# Side-chain requirements at the interface of a minibinder and a TFIIS-type domain-containing protein

The starting design is a helical minibinder of 93 residues that lies across helices and strands of its target, a TFIIS-type domain-containing protein from Geobacteraceae.

Target sequence: MKVTEKQLKARCSELNLGPLKDTAFGLKIERTSRGYTCSLVYRDSTPPEILIADASAAEADACISGVATTSTVYKAIQGTIKPEFVPQEVFVKQHGERCPKCGSRDINPGHITSAKGELIQWHACGRCATTWHSLYRLTGYELPVALGDGAAP

Starting design: SPELVEAFIERFKESSDPDQPRLQLAHIAFLLRYIADYQPPEEAERAAREAIRRLRAEGRIVFSDEDAERQFRRLRRYLRRRRDRDRDRDRDR

This is the structural model for those sequences.
């Protein structure tokens, strides 16, 4: 049972073009003087994450197979573990203070855009990394409290 | 969610080698990141901890609790870096 570097790279490429293509990452395999390193490589500038290092060809192949099995079968059950967002009404009752996906109060408000009396503000959850736009609508105005208004009715 | 715990267990059983702790840990690392694209990270971590507890009770896990905690720390570090990257992108706008 021989597995070549070329075969390992071909398996990685196949996963990257198939089940991993819509994820935030891909799989990379490298030959070094100490063996093979299998890593997750991210589509943004996030540093790579090593899954296994200094591996034999057999160990690298097993690592790739684990990724393949997990990725391929996972789609069949995705509908049972898809995230659910709270209803709009619940989000509004919470004054937008919680992530609509995980309920965390660790929210990072971002840029505000204004158009036609509405404000749209980008948010990201610090716990689950979900992003959303909070919507703010003009509801009215009020006059400031005047100085010297203590002279009773 | 119970469904997430069962999904974790099934994926781990299908892809893990019961006598290879390095491969088990590589799989945990991959699975945590893969699931975090679809689930809140705290729920993914909670489900992973429950799944590990059940798999260890069944004798299917050969890595230590310390090794598992290291993988959870790596996940949290990854998520922190991802959050910092998003903040830098907003600043560059």
């Amino acid at each position: 049972m021989k597995v070549t570097e070329k075969q390992l790279k071909a398996r990685c490429s196949e996963l990257n073009l198939g089940p991993l293509k819509d994820t935030a990452f891909g799989l990379k395999i490298e030959r070094t003087s100490r063996g093979y390193t299998c890593s997750l490589v991210y589509r943004d500038s996030t540093p790579p994450e090593i899954l296994i290092a200094d591996a034999s060809a057999a160990e690298a192949d097993a690592c790739i197979s684990g990724v393949a099995t997990t990725s391929t079968v996972y789609k069949a059950i995705q509908g049972t573990i898809k995230p659910e967002f709270v209803p709009q009404e619940v989000f509004v009752k919470q004054h937008g203070e919680r992530c609509p996906k995980c309920g965390s109060r660790d929210i990072n408000p971002g840029h505000i855009t204004s158009a036609k009396g509405e404000l749209i503000q980008w948010h990201a959850c610090g716990r689950c990394a979900t992003t959303w736009h909070s919507l703010y609508r003009l509801t009215g105005y009020e006059l400031p409290v005047a100085l010297g208004d203590g002279a009773a009715p | 969610s119970p469904e997430l715990v069962e999904a974790f267990i099934e994926r781990f059983k299908e892809s893990s080698d019961p006598d290879q702790p390095r491969l088990q840990l590589a799989h945990i690392a991959f699975l945590l990141r893969y699931i975090a694209d679809y689930q809140p990270p705290e729920e993914a971590e909670r489900a992973a901890r429950e799944a590990i507890r059940r798999l260890r009770a069944e004798g299917r896990i050969v890595f230590s609790d310390e090794d598992a905690e290291r993988q959870f720390r790596r996940l949290r570090r990854y998520l922190r870096r991802r959050r910092d990257r998003d903040r830098d992108r907003d600043r560059d706008r």

Binder helix 2 supplies most of the interface, with L23, A26, F30 and Y34 against a largely nonpolar surface, while R22 and R33 pair with target E59 and E49. Helix 1 rests along the target helix bearing V73, and helix 4 reaches the target segment from Y42 to I50.

The structures and all effects on binding are computational predictions, presumably reasonable but never measured. Each step mutates the best design so far, called the parent sequence, and is compared with it.

## 1. R33I+P41E

Binder R33 lies against target F25 and L40, hydrogen-bonds to Y42 and forms a salt bridge with E49. P41, in helix 3, has no steady contact. The pair is predicted to destabilize the complex severely, and no reliable pose emerges. Isoleucine's inability to reproduce arginine's polar bonds is a likely cause, although P41E may contribute.

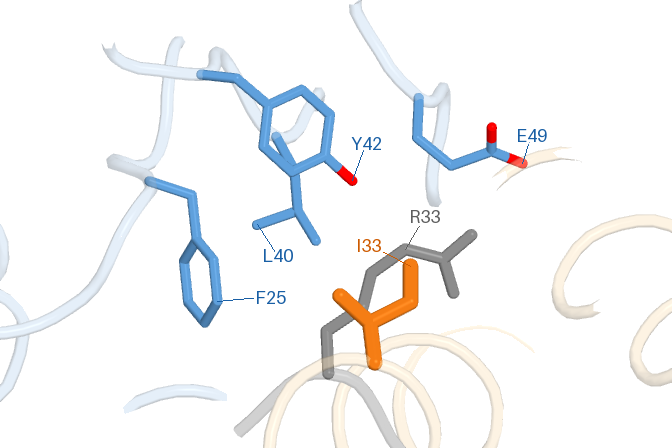
R33I beside target F25, L40, Y42 and E49, with the old side chain gray, the new one orange and target residues blue. Dashes in these pictures mark polar contacts in a single prediction; the description keeps to bonds found in a majority of the models.

## 2. A26G

The methyl group of A26, in helix 2, rests on target L51. Removing it is predicted to destabilize the complex greatly. The binder can no longer be placed with confidence, probably because glycine both leaves a gap and makes the helix more flexible.

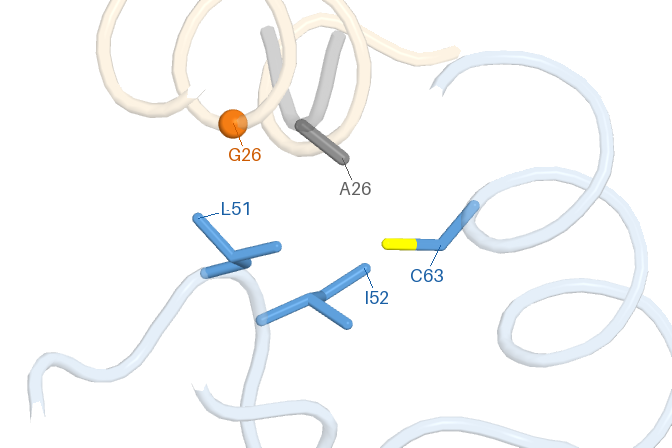
A26G with target L51, I52 and C63.

## 3. Q20K+R22Y+R85Y

Binder loop residue Q20 grazes target E59. R22 pairs with that glutamate, touches I52 and bonds to the A53 backbone, while R85 of helix 4 bonds to target S45. A large destabilization is predicted, with no dependable pose. Lost polar bonds could be responsible, but the mutations cannot be judged separately.

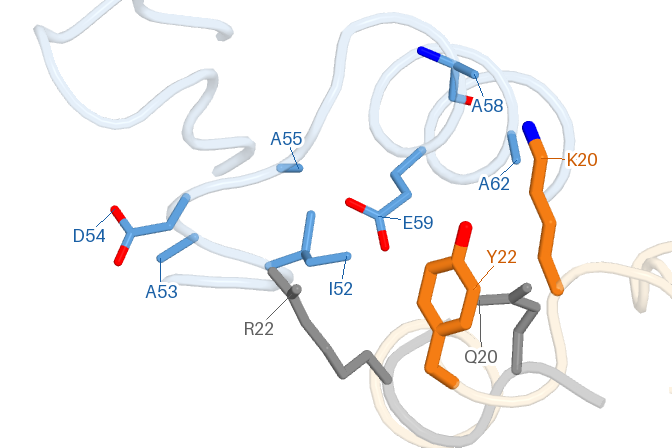
R22Y and Q20K laid onto the parent pose, near target I52, A53 and E59.

## 4. L4R+R22M+F30W

L4 of helix 1 touches target I81, R22 pairs with E59, and F30 sits among target L20, F25, V67 and T70. The combination is predicted to destabilize the complex strongly and leaves the pose uncertain. Tryptophan may be too bulky here, though a charge beside I81 or the missing salt bridge could also matter.

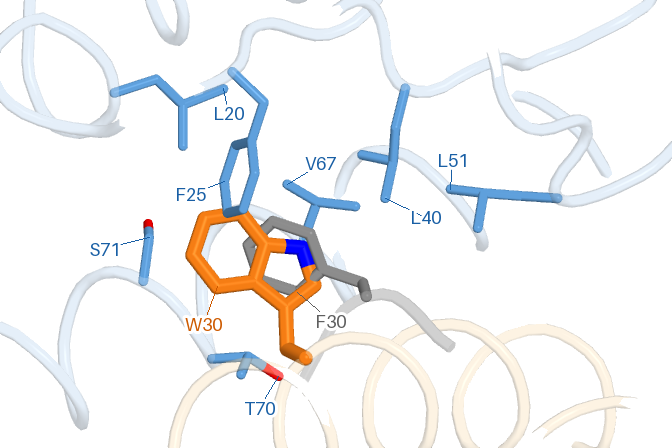
F30W among target L20, F25, L40, V67 and T70.

## 5. Q20N

This mutation shortens the loop amide that only brushes target E59. It is predicted to stabilize the complex and enters the parent sequence. N20 hydrogen-bonds to E59, and binder H27 shifts its packing from target T70 to G66. The shorter side chain plausibly positions its amide better for the carboxylate.

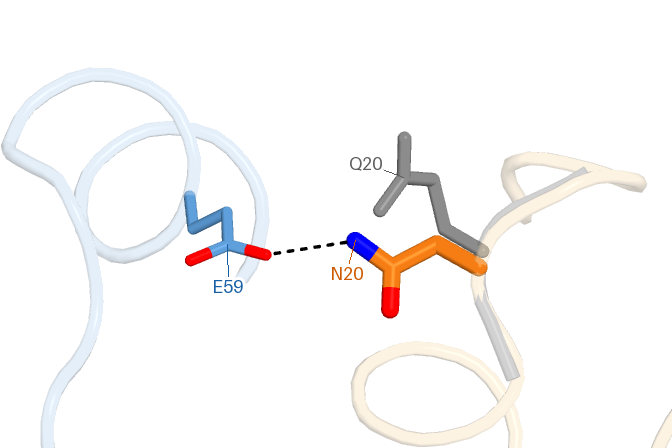
Q20N beside target E59, with the old binder laid onto the new pose.

## 6. R11Y

In the new parent, R11 of helix 1 lies over target T69, T70 and V73. Tyrosine is predicted to leave stability about the same and is not retained. Y11 touches T69 and V73 and bonds to the G66 backbone. As the pose shifts, binder H27 gains a bond to the C63 backbone, but Y34 loses its bond to the S71 backbone and Y38 leaves Q78, so gains and losses may cancel.

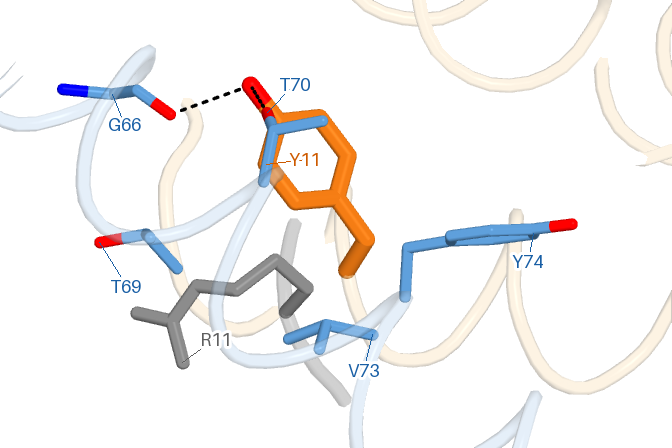
R11Y with target G66, T69, T70 and V73.

## 7. F30Y

A hydroxyl is added to binder F30, whose ring is surrounded by target L20, F25, L40, V67 and T70. The change is predicted to destabilize the complex. Y30 bonds to S71 but leaves L20, and in the shifted pose binder R33 and Y34 lose target F25 and T23, respectively. The new bond apparently does not repay the disturbed nonpolar packing.

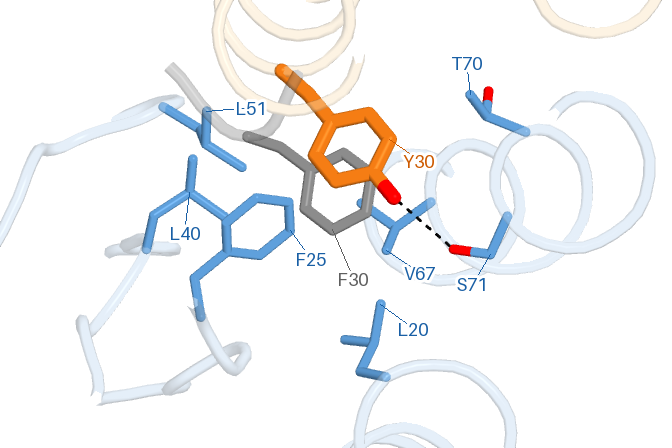
F30Y with target L20, F25, V67, T70 and S71.

## 8. E42L+Y78R

E42 of helix 3 makes no lasting contact, whereas Y78 of helix 4 leans on target Y42 and T46. Together the mutations are predicted to destabilize the complex. L42 stays off the target, and R78 keeps both neighbors while adding a hydrogen bond to Y42, so the contacts do not explain the result.

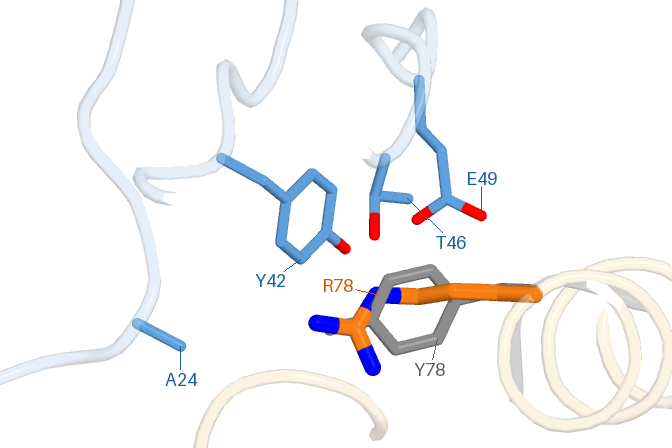
Y78R near target Y42, T46 and E49, with the old binder laid onto the new pose.

## 9. Y38S+E66A+Y78F

Binder Y38 touches target Q78, Y78 touches Y42 and T46, and E66 of helix 4 has no regular partner. Predicted stability is essentially unchanged, and the parent sequence stands. S38 bonds to target Y74, while F78 keeps its neighbors and adds E49. The hydroxyl at position 78 seems dispensable, at least in this combination.

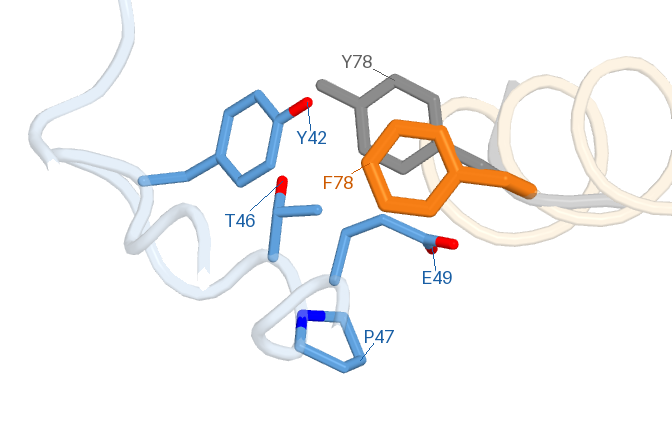
Y78F near target Y42, T46, P47 and E49, with the old binder laid onto the new pose.

## 10. L23G+R85I

L23 of helix 2 nestles against target I52, A62 and C63, and R85 meets target S45 and T46. Replacing both is predicted to destabilize the complex sharply, leaving no trustworthy pose. As at position 26, glycine may cost both packing and helical rigidity, although its effect is not isolated.

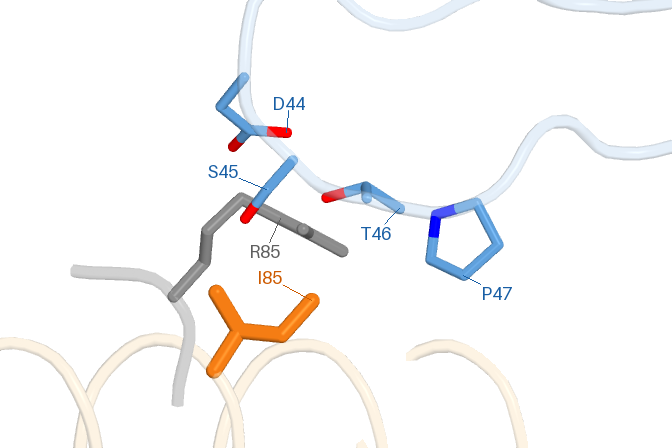
R85I beside target D44, S45, T46 and P47.

## 11. R11A+E14R+D37Q

In helix 1, R11 covers target T69, T70 and V73, and E14 skims T69. D37 of helix 2 scarcely reaches target A24. The set is predicted to stabilize the complex and is carried forward. A11 retains V73, R14 spans T69 and V73, and Q37 lies against T23 and F25 while bonding to the A24 backbone. Binder E10 and S15 also gain contacts. Longer reach from positions 14 and 37 may help, but no single mutation can be credited.

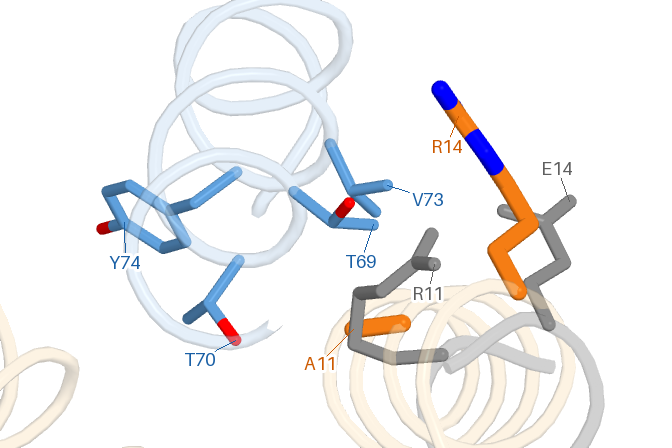
R11A and E14R with target T69, T70, V73 and Y74.

## 12. R22Q+Y78H

Binder R22 touches target I52, bonds to the A53 and D54 backbones and pairs with E59, while Y78 meets target Y42, T46 and E49. The complex is predicted to be about as stable as before, so neither mutation is kept. Q22 merely grazes I52, and H78 keeps its neighbors and bonds to Y42. Either the arginine's bonds matter less than they appear to, or histidine compensates.

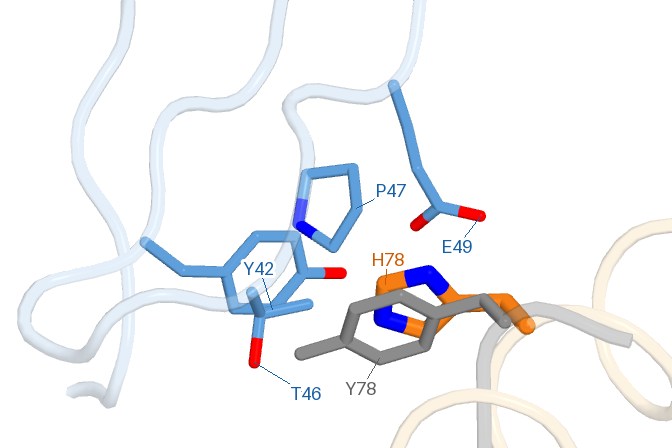
Y78H with target Y42, T46, P47 and E49.

## 13. H27N+L79A

H27 of helix 2 rests on target G66 and bonds to T70, whereas L79 of helix 4 has no steady target contact. The pair is predicted to stabilize the complex and joins the parent sequence. N27 only brushes G66 and A79 remains off the interface, so the contacts offer no explanation. Smaller side chains might let the helices settle more comfortably.

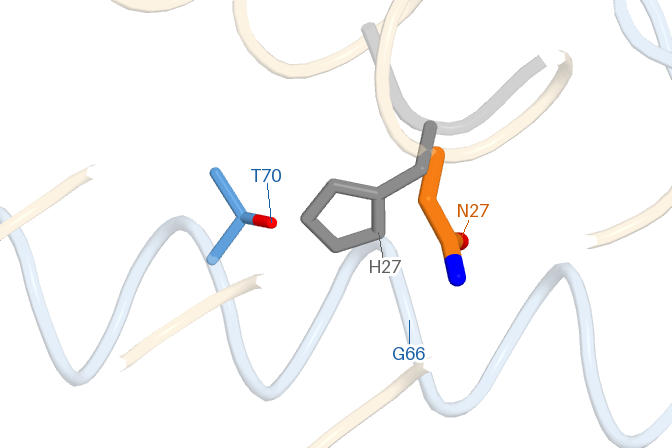
H27N beside target G66 and T70.

## 14. I9L+Q39Y

I9 of helix 1 does not consistently touch the target, and loop residue Q39 hydrogen-bonds to target Y74. These mutations are predicted to destabilize the complex. L9 gains no partner, and Y39 hardly reaches Y74. Binder R14 loses target T69, and Y34 loses L20 and T70. These losses presumably outweigh new polar bonds from binder S15 and R74.

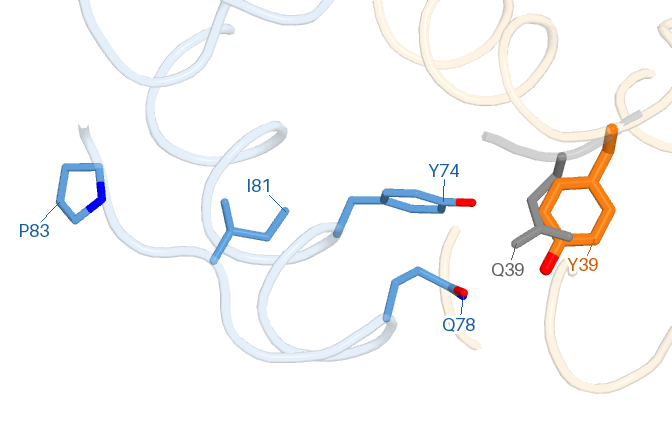
Q39Y with target Y74, Q78, I81 and P83.

## 15. Y34H+Q37F+D86S

Binder Y34 sits among target L20, T23, T70, S71 and Y74, Q37 engages T23 through F25, and D86 of helix 4 has no steady partner. The variant is predicted to destabilize the complex greatly. H34 reaches only F25 and Y74, and F37 touches A24 without the backbone bond. A smaller ring at 34 and the missing amide at 37 probably loosen this end of helix 2.

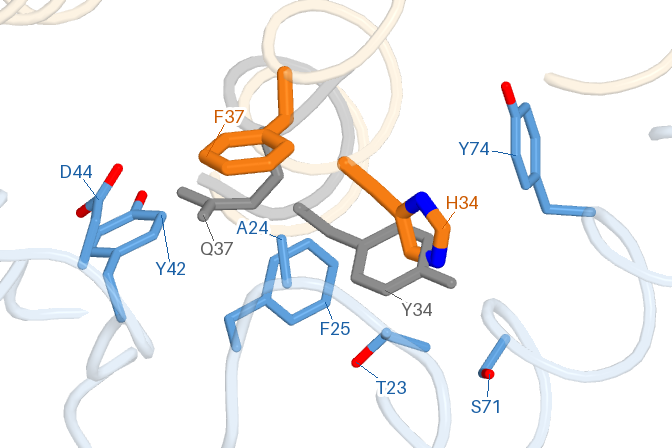
Y34H and Q37F with target T23, A24, F25, S71 and Y74.

## 16. R22I+A29W+R83W

Binder R22 touches target I52 and bonds to the A53 backbone, A29 grazes L51, and R83 of helix 4 lacks a stable contact. A severe destabilization is predicted. I22 keeps only I52, W29 meets target E49 and L51, and W83 reaches H133. Binder F30 loses L51, suggesting that W29 crowds the interface, though the other mutations may share the cost.

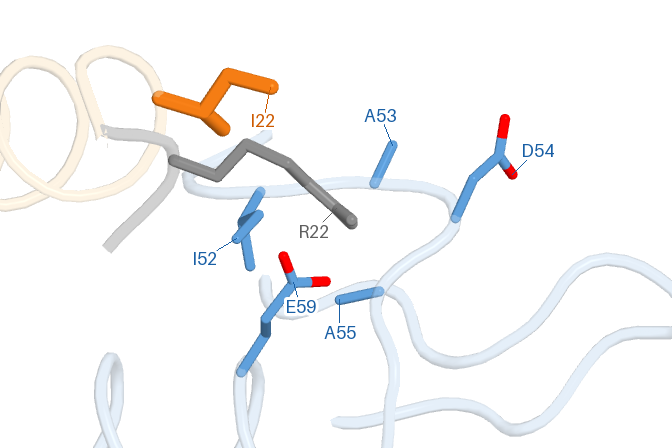
R22I with target I52, A53, D54 and E59.

## The final design and what the target favors

The best design is the product of step 13, carrying R11A+E14R+Q20N+H27N+D37Q+L79A. Its interface is confidently modelled, and the complex is predicted to be far more stable than the starting one.

Final design: SPELVEAFIEAFKRSSDPDNPRLQLANIAFLLRYIAQYQPPEEAERAAREAIRRLRAEGRIVFSDEDAERQFRRLRRYARRRRDRDRDRDRDR

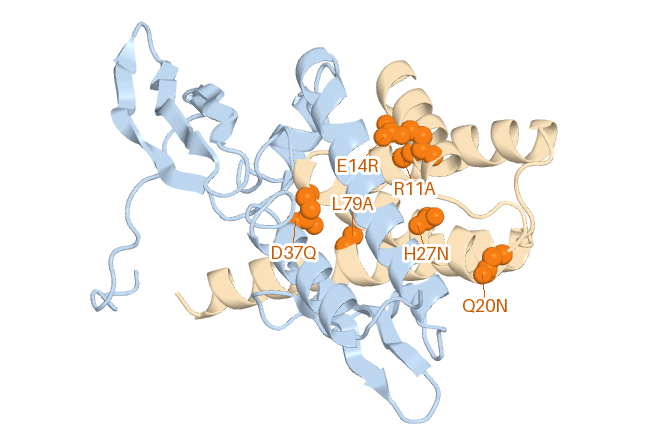
The final complex, with the target pale blue, the binder pale orange and side chains that differ from the start as orange spheres.

The predictions favor an interface carried by helix 2. Single mutations give the clearest preferences: alanine over glycine at 26 against target L51, phenylalanine over tyrosine at 30 in the nonpolar pocket, and asparagine over glutamine at loop position 20, bonding to target E59.

Combined mutations suggest, less directly, an aliphatic side chain at 23, arginine at 33 for target Y42 and E49, a large aromatic ring at 34, and amides at 37 and 39 for the target's A24 backbone and Y74. Alanine at 11 with arginine at 14, and smaller residues at 27 and 79, are favored within their respective sets. Position 78 accepts several aromatic rings, and 22 tolerates glutamine alongside Y78H.

The predictions argue against glycine on the contact face of helix 2 and a hydroxyl at 30. More tentatively, they disfavor tryptophan at 29 or 30, hydrophobic replacements at 22 or 33, and arginine at 78. An added hydrogen bond is not enough to make a mutation favorable, particularly when it disturbs the surrounding packing.